# Minibinder against a DUF5615 family PIN-like protein

The target was a DUF5615 family PIN-like protein from an unclassified Telluribacter.

Target sequence: MLLKDYPFIADENIPPLVVSFLRSIGTDVFDIKEEGMASTSDASIIELAIDKARVILTQDSDFGTLFFKKNIRPIGIIYIRPGHVRSTDLIKLLTILLEKELDVKVPFIIVAELMPDKVKVRVREM

Starting binder sequence: MSKSSSSSNLSKKERKARKIKKAYKKNFKEYLKDGGMTEKQLQDIFDGKSPNIPGYYELDIPIPKQ

Co-folded model of the target and the binder:
């Protein structure tokens, strides 16, 4: 399935402006902040994402640790490095990434980084 | 024959979710047969190092000029 066609779940560190942008280009985004789920643990977010069949969008590297400690496997995760990217840079990165029309199979891990002249992407299909 | 269905838009989202869950369950079984991924291999991916493992690849997507 193309990456752009997956429904997403955005954790609390994804700015509201980025969520609005994704929705404006037709992406189905569940925003945990809008559901009053502040302080939801990363493990609970992963379980919710599996239940809703949604790919996790995050800037938080701690999700990887739960893979091994809790034996939890997300549907997919898009991890954006570094963890403090501004909303305008997140929008630029996501536009380029989703327009590439990557065909990825679940479960997967994507690590994406915005460089001056490119988006560097690392993909692990599991 | 039952005709109690009411919403076609919800059925599209539901069908996509079912396809994703089915693929996830199938591929996860195949992943476990391969022995999975070590914690170091996962950390290397997050740190920008290139592990030598099946199902891993990298690409650079150029930013268009203009």
């Amino acid at each position: 399935m193309l990456l752009k066609d997956y429904p997403f779940i955005a954790d609390e560190n994804i700015p509201p402006l980025v969520v609005s942008f994704l929705r404006s280009i037709g992406t189905d985004v569940f925003d945990i902040k809008e559901e009053g789920m502040a302080s939801t643990s990363d493990a609970s977010i992963i379980e919710l994402a599996i239940d809703k069949a949604r790919v996790i969008l995050t800037q938080d590297s701690d999700f990887g640790t739960l893979f091994f400690k809790k034996n939890i496997r997300p549907i997919g995760i898009i991890y954006i490095r570094p963890g403090h990217v501004r909303s305008t840079d997140l929008i630029k990165l996501l536009t380029i990434l989703l327009e590439k029309e990557l065909d990825v199979k679940v479960p997967f891990i994507i690590v994406a980084e915005l460089m001056p002249d490119k988006v560097k992407v690392r993909v692990r299909e599991m | 024959m039952s005709k109690s269905s009411s919403s076609s838009n919800l059925s599209k989202k539901e069908r996509k979710a079912r396809k994703i869950k089915k693929a996830y369950k199938k591929n996860f079984k195949e992943y476990l047969k391969d022995g999975g991924m070590t914690e170091k291999q996962l950390q290397d991916i997050f740190d920008g190092k290139s592990p030598n493992i099946p199902g891993y690849y990298e690409l650079d997507i150029p930013i268009p000029k203009q």

Nothing was measured: all structures and binding effects described here were computed predictions.

## Helix 2 and the loop after it

Within the starting binder, the S6K, L42F and G55K mutations together increased predicted affinity for the target. In helix 2, Leu42 had rested against target Gly64, Phe67 and Phe68, whereas Phe42 lay against Phe68, Tyr79 and Ile109, a plausible home for an aromatic ring. In the following loop, Lys55 kept glycine's backbone hydrogen bond to target Glu125 and also packed against that residue. Nearby, binder Tyr56 gained a hydrogen bond and Glu58 a salt bridge, both to target Arg122. Binder position 6 made no lasting contact. The credit could not be divided, and this mutant became the template, the design on which further mutations were made.

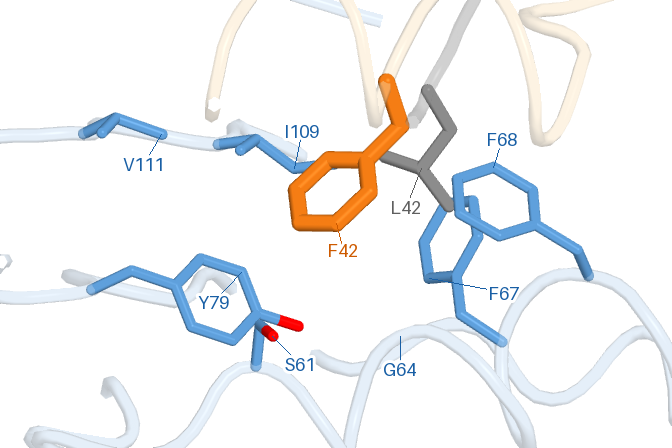
L42F among target Gly64, Phe67, Phe68, Tyr79 and Ile109, with the old side chain gray, the new one orange and target residues blue. Here and below, any dashes link polar atoms that lie close in one sampled model; the description keeps to bonds found in a majority of the models.

Once K16L, Q43L and F46L were made, the binder was predicted to grip the target about as tightly as the template did. Leu16 in helix 1 still touched target Met1 but lacked lysine's hydrogen bond to the Asp5 backbone. In helix 2, Phe46 had reached target Ser61, Tyr79, Arg81 and Val111, while Leu46 reached only Tyr79. Binder position 43 stayed out of contact. The lost contacts had surprisingly little effect, and the template was kept.

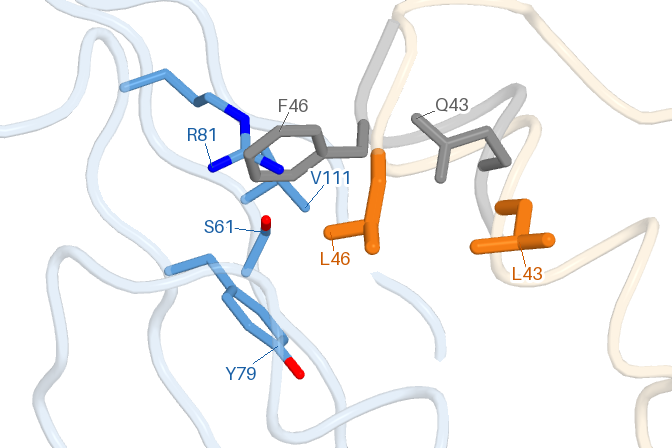
F46L and Q43L, shown with target Ser61, Tyr79, Arg81 and Val111.

## Helix 1 and the loop between the helices

When it came to K16L, G36L and D60E, predicted binding got far worse. The binder could not be placed reliably, so its new contacts were unknown. In the template, loop residue Gly36 had only grazed target Arg124, and Asp60 in the binder's strand had formed salt bridges with target Lys118 and Lys120. Since K16L had just been tolerated, suspicion fell on the bulkier loop residue, the longer acid or both. The mutant was dropped.

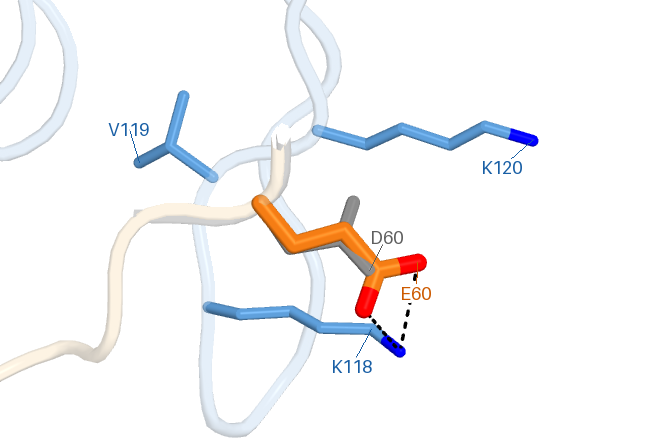
D60E beside target Lys118, Val119 and Lys120.

I20K and M37Q left the design a far weaker binder in the prediction, again without a dependable bound structure. Ile20 of helix 1 had sat in a largely nonpolar patch of target Met1, Tyr6, Pro7, Ala53 and Ile75, and loop residue Met37 had leaned on target Arg124. Burying a lysine's charge in that patch was the likelier problem, although the mutations were not separated. Neither was kept.

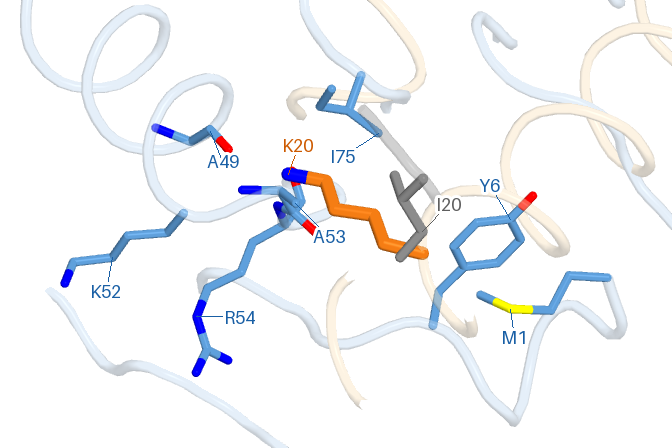
I20K laid onto the template's pose, near target Met1, Tyr6, Ala53 and Ile75.

## Both helices and their flanking loops

With D34R and F46M, the modelled binder appeared to bind the target more tightly. Asp34, at the end of helix 1, had no stable partner, but the longer Arg34 donated a hydrogen bond to the backbone of target Met126. The flexible Met46 retained phenylalanine's contacts with target Tyr79 and Val111 and its backbone hydrogen bond to Arg81, while leaving Ser61. Among other shifts, the backbone of binder Ile45 gained a hydrogen bond to target Arg122. Either mutation could have supplied the benefit, and both entered the template.

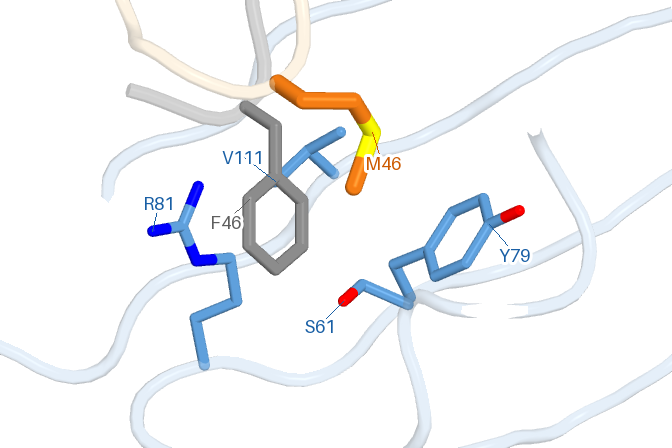
F46M beside target Ser61, Tyr79, Arg81 and Val111.

The K21R, D47S and I53W mutations decreased the binder's predicted affinity. Arg21 in helix 1 preserved the hydrogen bond to the backbone of target Asp51 and the contact with Ala53, but no longer packed against Asp51. Trp53, like the isoleucine before it, lay on target Arg124, and binder position 47 had no regular partner. The backbone of binder Pro54 lost its hydrogen bond to Arg124, perhaps because the neighbouring indole crowded the loop. The template stayed as it was.

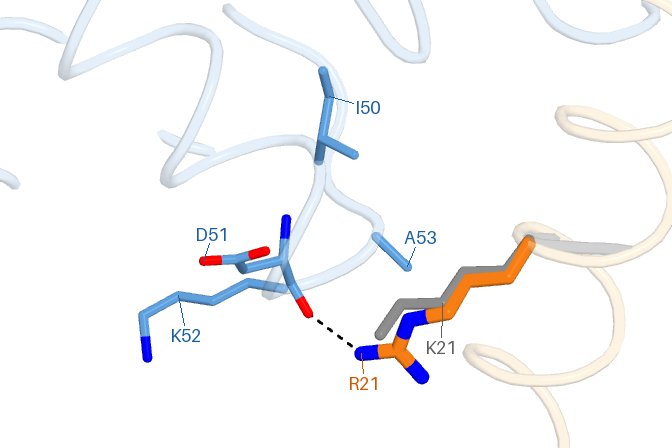
K21R near target Ile50, Asp51, Lys52 and Ala53.

After N9K and K16L were made, the binder was expected to hold the target about as firmly as the template did. Position 9, early in helix 1, stayed clear of the target. Leu16 exchanged the hydrogen bond to target Asp5 for nonpolar contact with Met1, apparently an even trade. Neither mutation was carried forward.

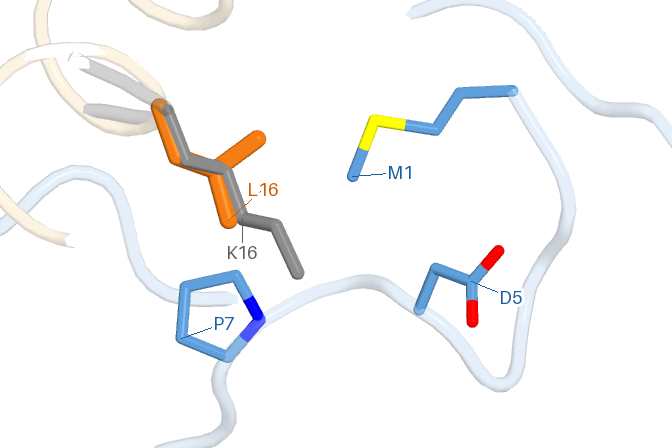
K16L near target Met1, Asp5 and Pro7.

As for T38S, I45L and D60E, computed binding got worse. Loop position 38 brushed target Phe68 either way. In helix 2, Leu45 kept the backbone hydrogen bond to target Arg122, but its side chain moved from target Arg124 to Ile109. Binder Glu60 held the salt bridge to target Lys118 and lost the one to Lys120. Even these conservative mutations altered branching or reach, which may have spoiled the fit, and they were discarded.

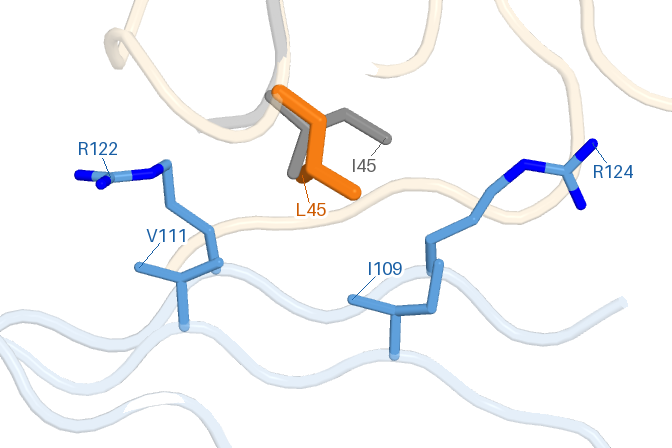
I45L among target Ile109, Val111, Arg122 and Arg124.

K3S, S4K and G36P made the design a stronger predicted binder. Binder positions 3 and 4 had no lasting contact before or after, and Pro36 gave up glycine's faint touch on target Arg124. Elsewhere, binder Leu59 gained contact with target Leu102, while binder Phe28 left target Pro107. These contacts did not clearly explain the gain, though proline may have stiffened the loop between the helices in a useful shape. All three mutations joined the template.

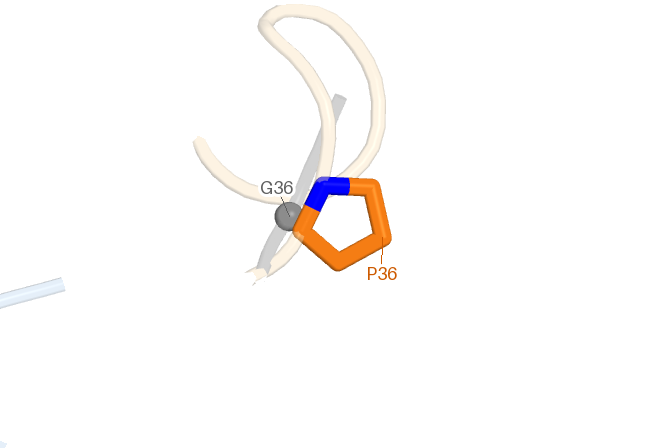
G36P, with no target residue near enough to be drawn.

## The strand and the surfaces beside it

With N27I, Y56I and I61M, the binder appeared to bind far less tightly in the model. Ile27 in helix 1 touched target Pro107 but could not replace asparagine's hydrogen bond to the Val106 backbone. In the strand, Tyr56 had lain against target Arg122 and Arg124, a good setting for a flat ring, whereas Ile56 hardly reached the target. Met61 preserved isoleucine's contacts with target Ile96, Lys100, Val119 and Val121. The first two mutations therefore looked more suspect, but none was retained.

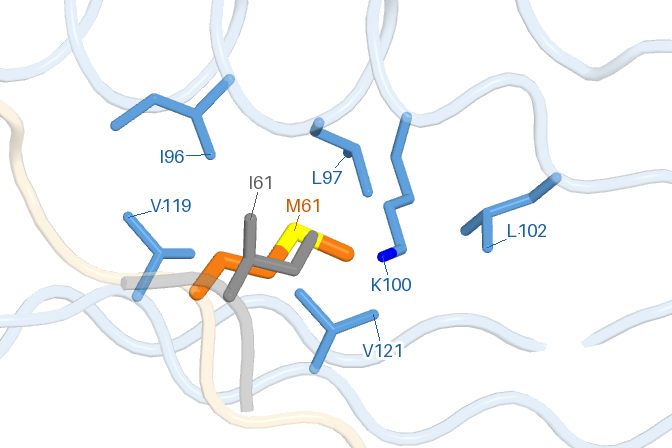
I61M among target Ile96, Lys100, Val119 and Val121.

Within the binder, K13R, I45V and P54A lowered predicted affinity. Position 13 in helix 1 still only skimmed target Asp28, and Ala54 maintained the loop's backbone hydrogen bond to target Arg124. The clearest difference was at binder position 45, where valine, one carbon smaller than isoleucine, no longer packed against Arg124. Leucine had lost the same contact, suggesting that isoleucine's shape mattered. The template was unchanged.

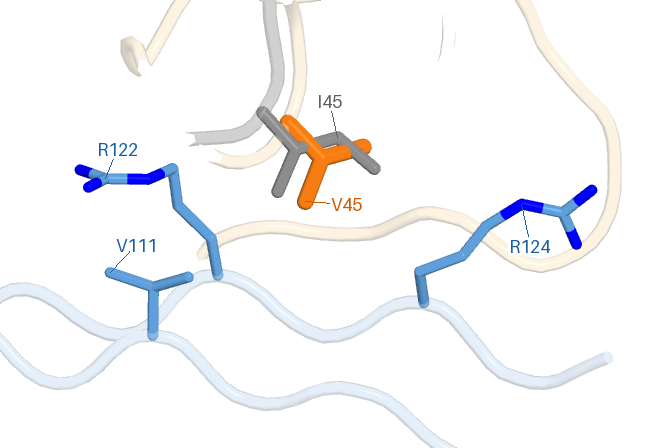
I45V near target Val111, Arg122 and Arg124.

## The face of helix 2

Once K16L and M46F were made, the binder was predicted to grip the target more loosely than the template did. Leu16 again swapped target Asp5 for Met1. Phe46 kept methionine's contacts with target Tyr79, Arg81 and Val111 and added Ser61, while the distant binder Ile63 lost target Val119. Because K16L had appeared neutral earlier, M46F was the probable cause, despite its added contact. Methionine may have adapted to this surface better than a rigid ring, and the mutant was set aside.

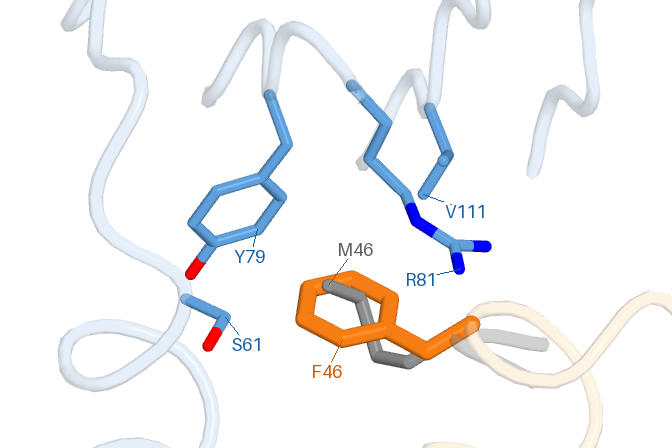
M46F beside target Ser61, Tyr79, Arg81 and Val111.

When it came to K16L, F42L and K55N, modelled binding got worse. Leu16 made its usual exchange. Leu42 touched the same target residues as the template's Phe42, namely Gly64, Phe67, Phe68 and Ile109, and Asn55 engaged target Glu125 as lysine had. The contacts thus offered little explanation. Leucine may have filled the aromatic patch less fully, or the loop may have missed a positive charge near the glutamate. The mutations were not adopted.

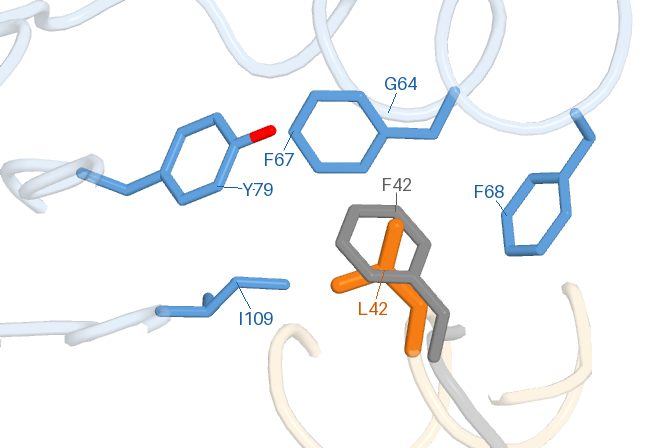
F42L among target Gly64, Phe67, Phe68, Tyr79 and Ile109.

E39F, K55Q and Y57D left the design a weaker binder by prediction. Phe39 in helix 2 stayed on target Phe68 and added Thr65, and Gln55 kept the contacts with target Glu125. In the strand, Asp57 maintained backbone pairing with target Val123 but lost tyrosine's packing against it, and binder Leu59 parted from target Leu102. A small charged side chain was plausibly a poor cover for the nonpolar valine, though losing binder Lys55 could also have contributed. The template was retained.

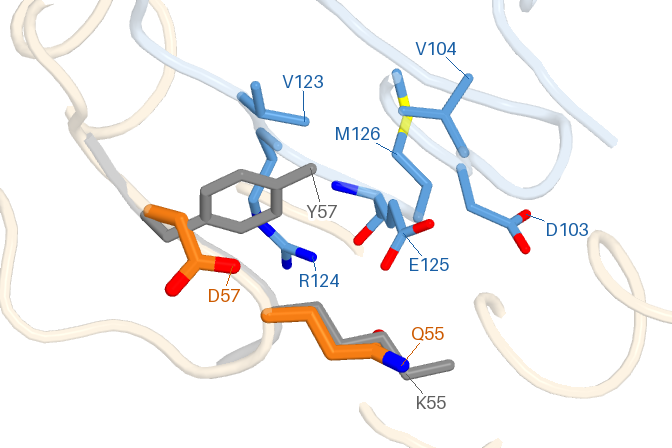
K55Q and Y57D near target Val104, Val123, Arg124 and Glu125.

## The helices and strand around the target's C-terminal segment

With N27F, Y31Q and E39Q, the binder appeared to bind much less tightly in the prediction. Phe27 met target Pro107 and Met126 but gave up the hydrogen bond to Val106. Binder Tyr31 had hydrogen-bonded to target Arg73 and rested on Met126, whereas Gln31 scarcely reached Arg73, and binder Phe28 also lost that arginine. Gln39 remained on target Phe68. The damage therefore seemed to centre on helix 1, and the mutant was dropped.

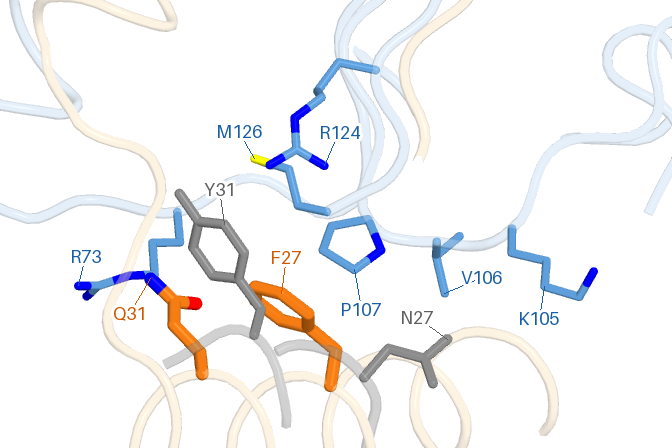
N27F and Y31Q near target Arg73, Val106, Pro107 and Met126.

The E39R and I63L mutations did not appreciably alter the binder's predicted affinity. Arg39 lay against target Phe68 as glutamate had, suggesting that charge mattered little there. Just beyond the strand, Leu63 kept the backbone pairing with target Asp117 and the packing around Lys92, Ile96 and Lys118, losing only Val119. Neither mutation entered the template.

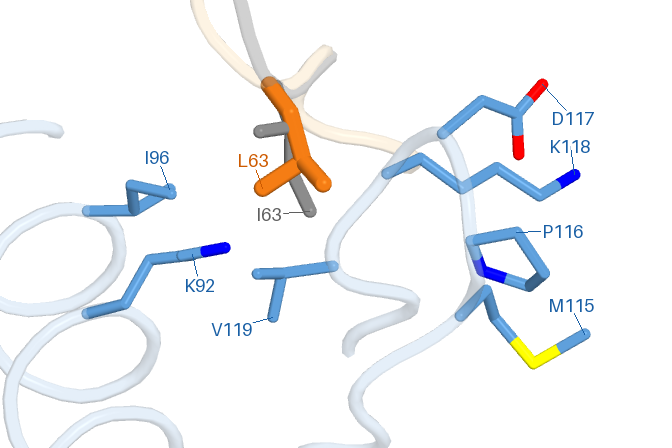
I63L among target Lys92, Ile96, Asp117, Lys118 and Val119.

After F28P, F42L and I61V were made, the binder was expected to hold the target far more loosely than the template did. Pro28 retained only a trace of phenylalanine's contact with target Arg73, although binder Tyr24 and Tyr31 now packed against it. Leu42 lost target Phe67, and Val61 lost target Val121. Smaller side chains thus thinned the packing in both helices and the strand, and proline, lacking a backbone NH, may also have distorted helix 1. All three were discarded.

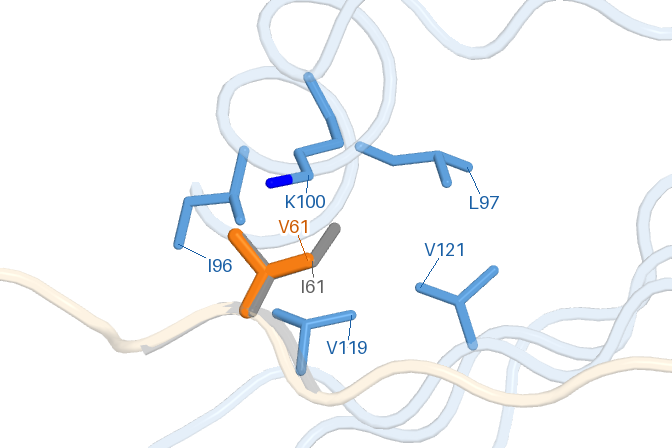
I61V among target Ile96, Leu97, Lys100, Val119 and Val121.

As for Y31W and E58N, computed binding got far worse. Trp31 lay against target Arg73 and Met126 but lacked tyrosine's hydrogen bond to the arginine. In the strand, Asn58 still touched target Arg122, now without a complementary negative charge. These modest contact changes did not fully explain so large a drop, but they hinted that polar interactions with the arginines mattered. The template was kept.

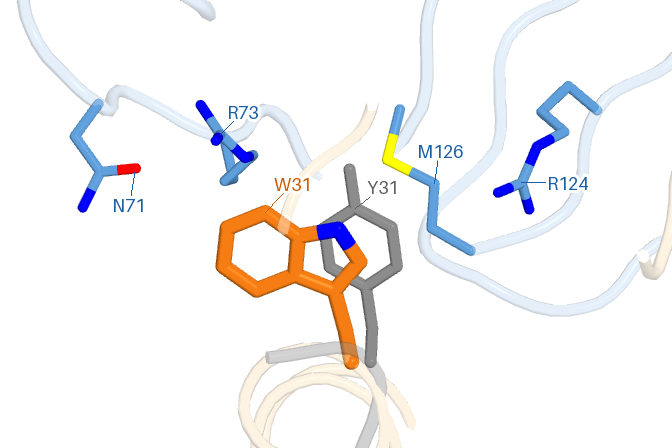
Y31W near target Asn71, Arg73, Arg124 and Met126.

M37W, Y56I and Y57L left the design a weaker predicted binder. Loop residue Met37 had made only glancing contacts, while Trp37 settled against target Arg124, Glu125 and Met126. Ile56 kept target Arg124 but lost Arg122, and Leu57 preserved the contacts with target Val123. Binder Ile45 also lost its hydrogen bond to Arg122, and binder Ile53 its contact with Arg124. Adding a large ring and removing another may have disturbed the cluster around these arginines. The mutant was not carried forward.

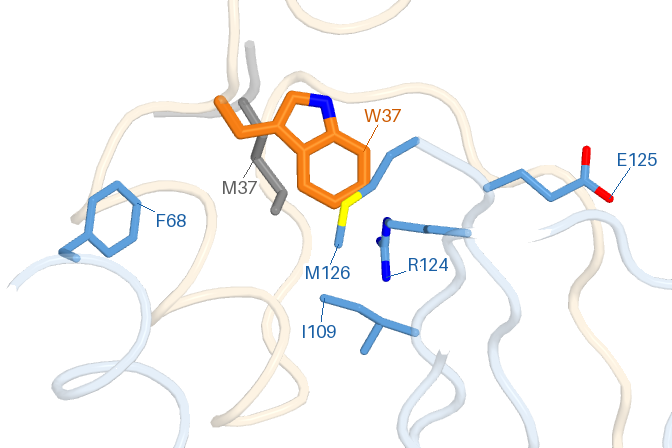
M37W near target Phe68, Ile109, Arg124, Glu125 and Met126.

## The whole interface

The best design carried K3S, S4K, S6K, D34R, G36P, L42F, F46M and G55K. It was predicted to bind far better than the starting binder, with a confidently modelled interface.

Final binder sequence: MSSKSKSSNLSKKERKARKIKKAYKKNFKEYLKRGPMTEKQFQDIMDGKSPNIPKYYELDIPIPKQ

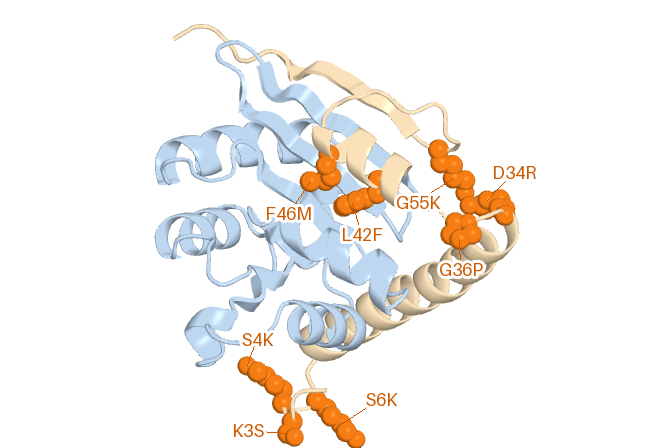
The final complex, with the target pale blue, the binder pale orange and side chains that differ from the start as orange spheres.

Every mutant combined mutations, so preferences at single positions remained inferences. On binder helix 1, the predictions favored nonpolar Ile20 and aromatic Tyr24 around target Ile75, and Phe28 against target Arg73. They also favored hydrogen-bonding side chains at Asn27, Tyr31 and Arg34, directed at target Val106, Arg73 and Met126 respectively. After a loop containing Pro36, helix 2 did best with phenylalanine at 42 against target Phe67 and Phe68, isoleucine at 45 against target Arg124, and methionine at 46 against target Tyr79 and Val111.

From Lys55 to Ile63, the binder's backbone paired with the target segment from Glu125 back to Asp117. Here the predictions favored tyrosines at 56 and 57, nonpolar side chains at 59, 61 and 63, and complementary charges: Lys55 by target Glu125, Glu58 by target Arg122, and Asp60 by target Lys118 and Lys120.

Binder positions 16, 39 and 63 tolerated some change. The predictions argued against a charge at 20, proline within helix 1, loss of the hydrogen bonds at 27 and 31, smaller side chains at 42, 45 and 56, and a longer acid at 60.